Biochemist: The target is a GATA-type domain-containing protein from Pleosporales: MASESHQHSKEPSNPNASESPFKVTMQYDPQGEWTLHRLESATSFGCGQCNKQKKAKLVATRHGQWDDLCCNGCYGLLLSKGK

The starting nanobody, numbered sequentially along its chain, is: QVQLVESGGGSVQAGGSLRLSCAASGSISGFSAMAWFRQAPGKGREGVAVIKNDGTTYDAVKGRFTISQDNAKNTLYLQMNSLKPEDTAMYYCAAHYNFIPAISPFDVDLYAYWGQGTQVTVSS

Here is the predicted structure of the unmutated complex.
Amino acid sequence: MASESHQHSKEPSNPNASESPFKVTMQYDPQGEWTLHRLESATSFGCGQCNKQKKAKLVATRHGQWDDLCCNGCYGLLLSKGK
Amino acid sequence: QVQLVESGGGSVQAGGSLRLSCAASGSISGFSAMAWFRQAPGKGREGVAVIKNDGTTYDAVKGRFTISQDNAKNTLYLQMNSLKPEDTAMYYCAAHYNFIPAISPFDVDLYAYWGQGTQVTVSS
Repeated sequence: MASESHQHSKEPSNPNASESPFKVTMQYDPQGEWTLHRLESATSFGCGQCNKQKKAKLVATRHGQWDDLCCNGCYGLLLSKGK
Repeated sequence: QVQLVESGGGSVQAGGSLRLSCAASGSISGFSAMAWFRQAPGKGREGVAVIKNDGTTYDAVKGRFTISQDNAKNTLYLQMNSLKPEDTAMYYCAAHYNFIPAISPFDVDLYAYWGQGTQVTVSS
């Protein structure tokens, strides 16, 4: 079977990005100020958009920063409303 | 705040039909995708069918299961025909607001909202 088709940046997407406190297995192409990441395992974190605790494998960073995280639900909602 | 509640599961003989429903507490027209997943004993949760907000559908059980939605009733459906014992599983409704081209619509991690599931049992 051919390799999986994944969206990977061939270039650093944000050279000022902070280092992830979690093990990231996939990074998707940025959408505006947001970059979605897939983590190795479901991980607990607070979402800065809905202010709820989440346990999930998908999490978005804003401007490459890991100090204000966004859950996949909020990330999707923000993208569905446009930019 | 969005809640999804499945119904319509039950026991049926092989070759039979069932229609599953998923009632949403909020408008389903706001989701970019809704889906049915299933989990059989001893197996992982796997995608069965997906419907996008533009009406496009994806079907993993080709020719036997049909996903549809009724925006007026705020309900997602799964019509299951020609049921087989291997279709025995807990069936889950799922939904999500975003469109991520690099993530398969059958990827369980894509979906942010889930129901509690409804059991389907197909006897031979």

How does it sit?

Structural biologist: It leans on CDR3. Its H96, Y97 and N98 rest on the target helix carrying N72, G76 and L77, and its L110 backbone hydrogen-bonds to N72. Binder residues I100, A102 and I103 cover target strand residues L36 and Y28, while D107 and D109 form salt bridges with target R38. Every structure and outcome here is a computer prediction, not a laboratory measurement.

Biochemist: Take H to Y at position 96, I to F at 100 and D to E at 107, where the originals meet target N72, L36 and R38. Harmful or helpful?

Structural biologist: Very harmful, the prediction says. No reliable pose emerges. All three side chains grow, so crowding is plausible.

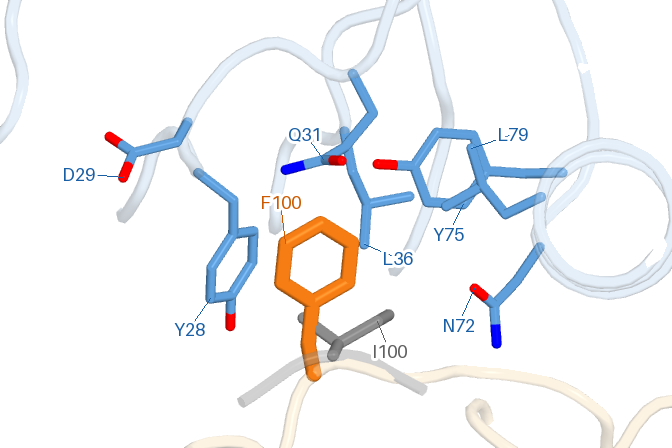
I to F at position 100 near target Y28, L36 and Y75, with the old side chain gray, the new orange and the target blue. These views use one predicted model apiece and draw its polar contacts as dashes; a bond that most other predictions lack is treated as absent in the text.

Biochemist: How do Y to S at 97, I to V at 103 and L to W at 110 compare with the incumbent, the best design so far? The originals touch target G76 and L77, Y28, and N72, respectively.

Structural biologist: They probably underperform it. The placement is uncertain, though smaller residues at 97 and 103 may bury less surface.

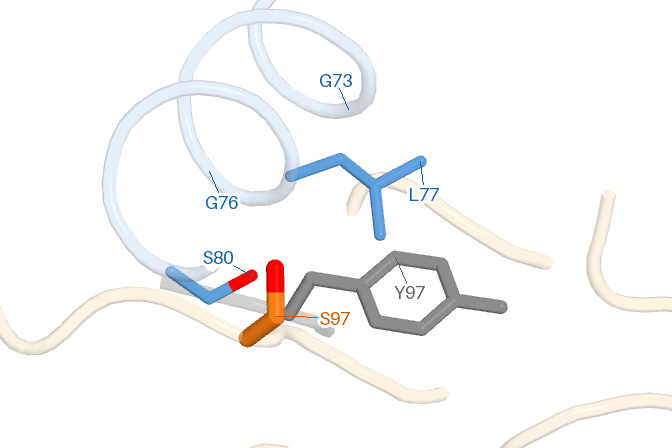
Y to S at position 97, near target G76 and L77.

Biochemist: H96 lies against target N72, and I103 against Y28. Which way do H to D at 96 and I to P at 103 push binding?

Structural biologist: Sharply downward, as modelled, with no dependable pose. Proline could distort the loop there.

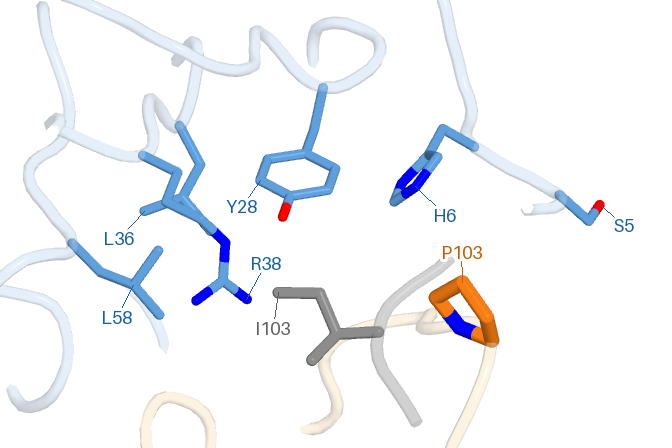
I to P at position 103, overlaid on the earlier pose near target Y28 and L36.

Biochemist: Suppose D to L at 107 and D to W at 109, replacing both partners of target R38. Is binding predicted to drop?

Structural biologist: Yes, steeply, and the binder's position becomes unclear. Neither hydrophobic replacement can pair with arginine's positive charge, which may be why.

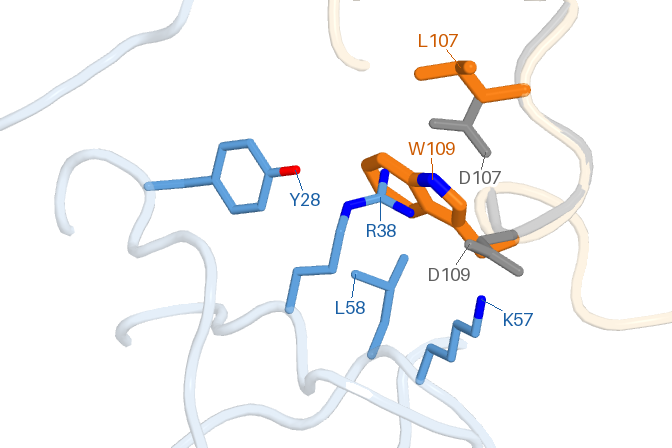
D to L at 107 and D to W at 109, overlaid on the earlier pose by target R38 and K57.

Biochemist: Y97 and N98 both touch target G76, and Y97 also L77. Is binding better after Y to L at 97 and N to Q at 98?

Structural biologist: It's predicted to be about unchanged. The binder shifts: L97 loses steady contact, but Q98 covers both helix residues, I100 reaches target N72 and I103 reaches L36. The gains may offset the loss.

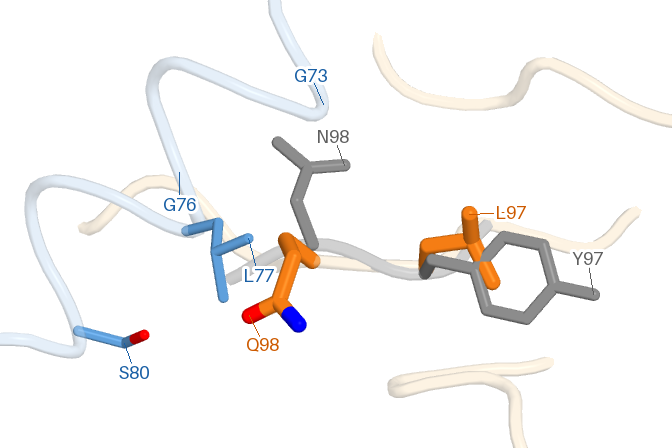
Y to L at 97 and N to Q at 98 by target G76 and L77, with the old binder overlaid on the new pose.

Biochemist: Does S to H at 32, with H to D at 96 and N to I at 98, outperform the incumbent? The CDR1 serine has no steady partner; the others meet target N72 and G76.

Structural biologist: No, they're expected to perform alike. In a shifted pose, H32, D96 and Y97 lack steady contacts, while I98 spans target G73, G76 and L77, and I103 gains L58. So histidine at 96 looks dispensable.

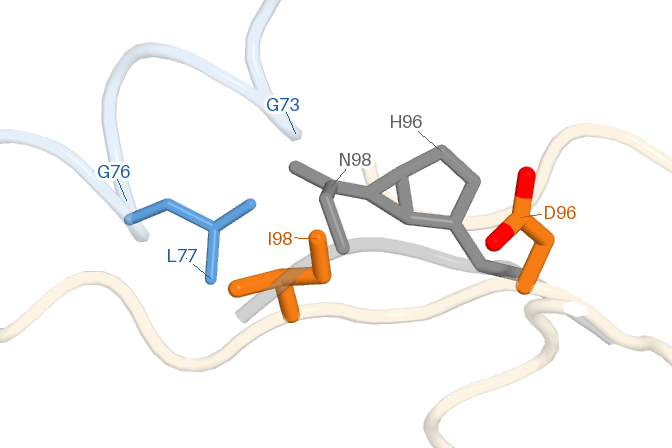
H to D at 96 and N to I at 98 near target G73, G76 and L77, with the old binder overlaid on the new pose.

Biochemist: Consider H to R at 96, D to V at 109 and L to P at 110. D109 meets target R38, K57 and L58, and the other two N72. Helpful or harmful?

Structural biologist: Apparently very harmful, with no trustworthy pose computed. Proline lacks a backbone NH and might upset the bond to N72, but no swap is isolated.

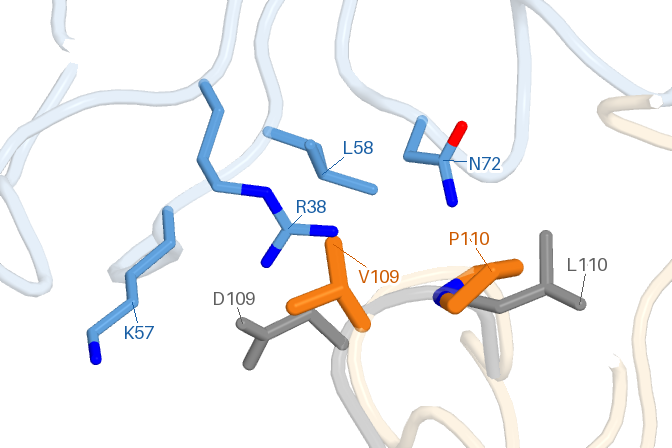
D to V at 109 and L to P at 110, overlaid on the earlier pose near target R38, L58 and N72.

Biochemist: N98 touches target G76, and A102 touches Y28. How do N to W at 98 and A to E at 102 measure up?

Structural biologist: They probably outperform the incumbent, and this variant replaces it. W98 spreads over target G76, L79 and S80; glycine leaves room for a ring to lie against the helix. E102 keeps Y28 but approaches the like-charged target D29, so tryptophan seems the likelier contributor.

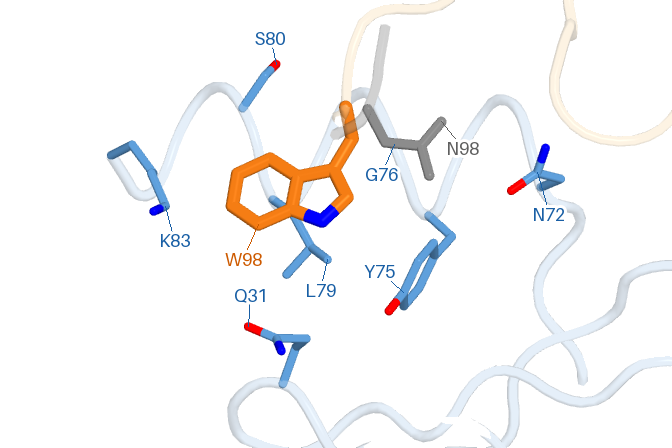
N to W at position 98, beside target G76, L79 and S80.

Biochemist: Where does binding go with H to N at 96, W to I at 98 and E to G at 102, currently on target N72, the helix and Y28?

Structural biologist: It's predicted to stay put, as does the incumbent. N96 and G102 only graze the target, but I98 keeps tryptophan's helix contacts and adds Y75, while binder A112 gains N72. A smaller hydrophobe seems adequate at 98.

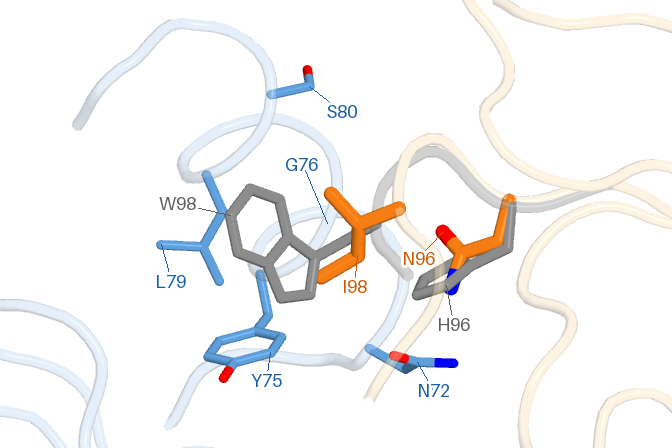
H to N at 96 and W to I at 98 near target N72, Y75 and G76, with the old binder overlaid on the new pose.

Biochemist: I103 now touches target Y28 and L58, and D107 pairs with R38. With I to K at 103 and D to A at 107, should binding fall?

Structural biologist: Yes, a large fall is predicted, without a convincing pose. Putting positive charge on a hydrophobic patch while removing an arginine's partner could hurt twice.

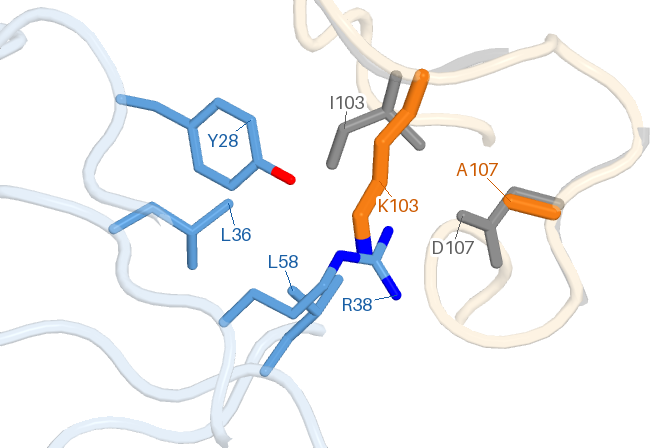
I to K at 103 and D to A at 107, overlaid on the earlier pose near target Y28, R38 and L58.

Biochemist: Is binding better after G to S at 30, I to P at 100 and D to Q at 109? G30 has no steady contact, I100 touches target L36, and D109 meets R38, K57 and L58.

Structural biologist: Better, by prediction, giving a new incumbent. S30 stays uninvolved, P100 nestles among target Y28, L36 and Y75, and W98 gains Q31 and Y75. Q109 retains K57 and L58 without the salt bridge. The wider packing may outweigh that loss.

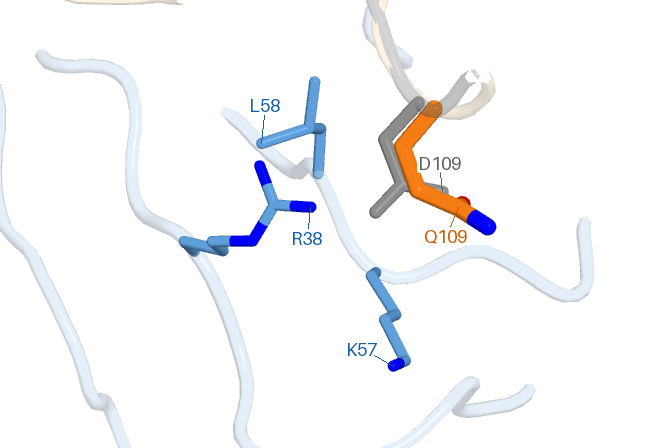
D to Q at position 109, near target R38, K57 and L58.

Biochemist: From those contacts, does P to I at 100 with Q to D at 109 beat the incumbent?

Structural biologist: No, it's expected to underperform. The bridge to target R38 returns, but I100 only brushes proline's partners, and W98 loses Q31 and Y75. Since S30 remains, this pair of positions probably explains the preceding gain.

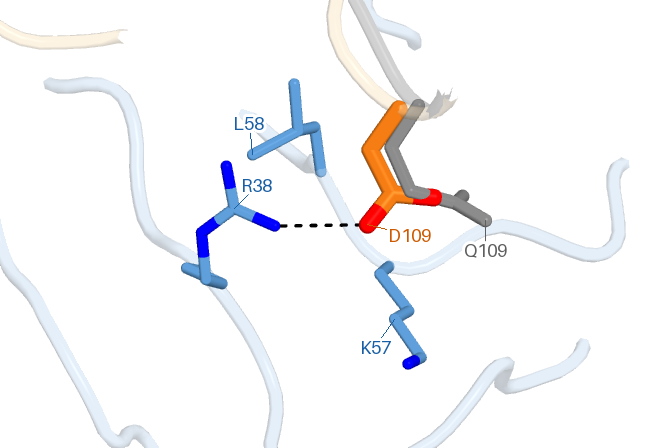
Q to D at position 109, near target R38, K57 and L58.

Biochemist: Y97 covers target G76 and L77, and D107 bridges to R38. Would Y to L at 97 with D to N at 107 help or harm?

Structural biologist: Harm greatly, as modelled, leaving the pose unresolved. L97 was tolerated earlier, in different company, so suspicion falls on N107, similar in shape to aspartate but uncharged.

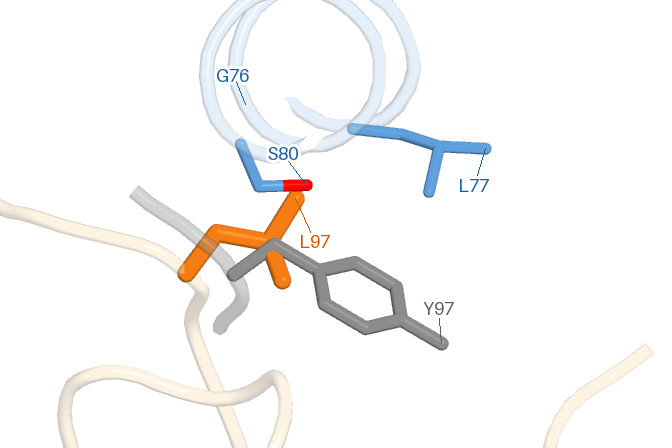
Y to L at position 97, overlaid on the earlier pose by target G76 and L77.

Biochemist: Evaluate W to I at 98, P to I at 100 and I to M at 103. W98 contacts target Q31 and the helix from Y75 to K83; P100 meets Y28, L36 and Y75; I103 meets Y28.

Structural biologist: This variant probably outperforms the incumbent, and takes over. I98 touches target N72 and Y75, I100 holds Y28 and L36, and flexible M103 spans Y28 and L58. Binder H96 and L110 release N72, but Y97 gains S80, the F99 backbone hydrogen-bonds to Q31, and Q109 bonds to the K57 backbone. The loop seems to settle better as a whole.

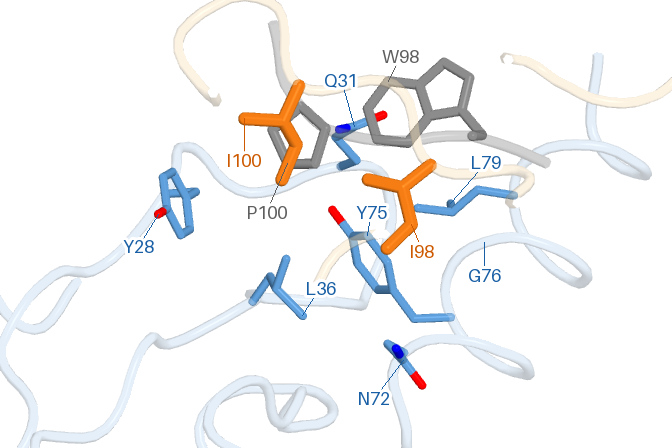
W to I at 98 and P to I at 100, among target Y28, L36, N72 and Y75.

Biochemist: From those contacts, which way do F to Y at 99, I to V at 100 and M to F at 103 move binding?

Structural biologist: Far downward, in the prediction. Y99 keeps the backbone bond, but V100 loses target L36 and F103 has no steady partner. Valine may be too short, and phenylalanine too rigid.

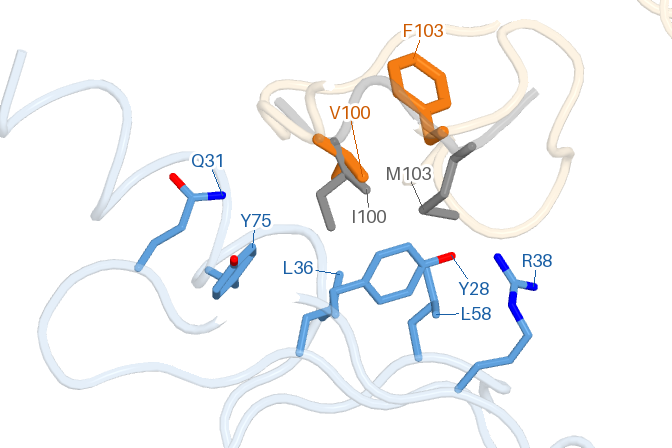
I to V at 100 and M to F at 103, near target Y28, L36 and L58.

Biochemist: Assume E to D at 102, Y to P at 111 and A to V at 112. E102 rests on target Y28; the others skim N72, and A112 also G73. Is a drop predicted?

Structural biologist: Yes, a large one. P111 and V112 remain marginal, while D102 leaves Y28 and sits near target D29. I98 loses N72, and F99 its bond to Q31. Charge repulsion without compensating packing may contribute, as may an altered loop shape.

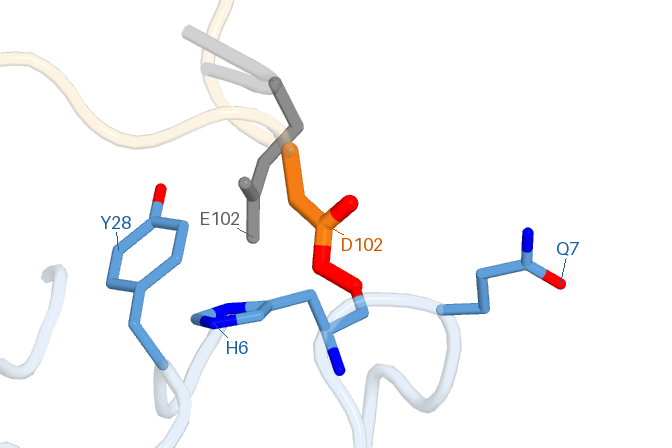
E to D at position 102, near target H6, Q7 and Y28.

Biochemist: Which design comes out best?

Structural biologist: The one carrying S30, I98, E102, M103 and Q109, with I100 restored. It has a confidently modelled interface and is predicted to bind far better than the start: QVQLVESGGGSVQAGGSLRLSCAASGSISSFSAMAWFRQAPGKGREGVAVIKNDGTTYDAVKGRFTISQDNAKNTLYLQMNSLKPEDTAMYYCAAHYIFIPEMSPFDVQLYAYWGQGTQVTVSS

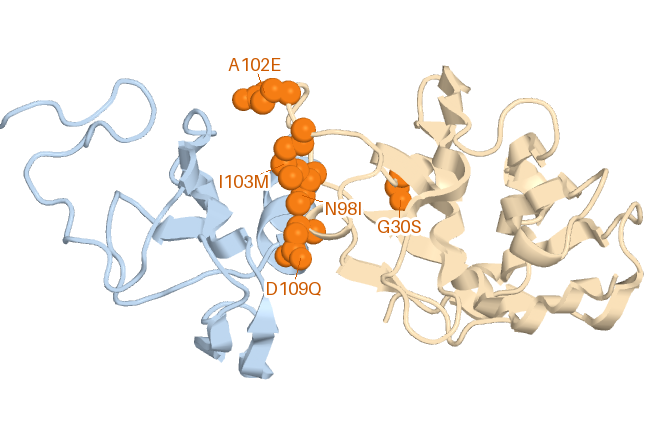
The final complex, target pale blue and binder pale orange, with side chains that differ from the start as orange spheres.

Biochemist: So what does this target want?

Structural biologist: The predictions favor hydrophobic cover on its helix from binder Y97 and an isoleucine or tryptophan at 98. Against target Y28, L36 and L58 they favor isoleucine or proline at 100, depending on the neighbors, and methionine at 103, with E102 also resting on Y28. Polar anchors come from the F99 backbone to target Q31, Q109 to K57 and N72, and D107 to R38.

They argue most against replacing D107: every variant that does so fares far worse, even with glutamate, though always alongside other swaps. With the same caveat, they disfavor valine at 100, lysine, proline or phenylalanine at 103, aspartate at 102, and proline at 110 or 111.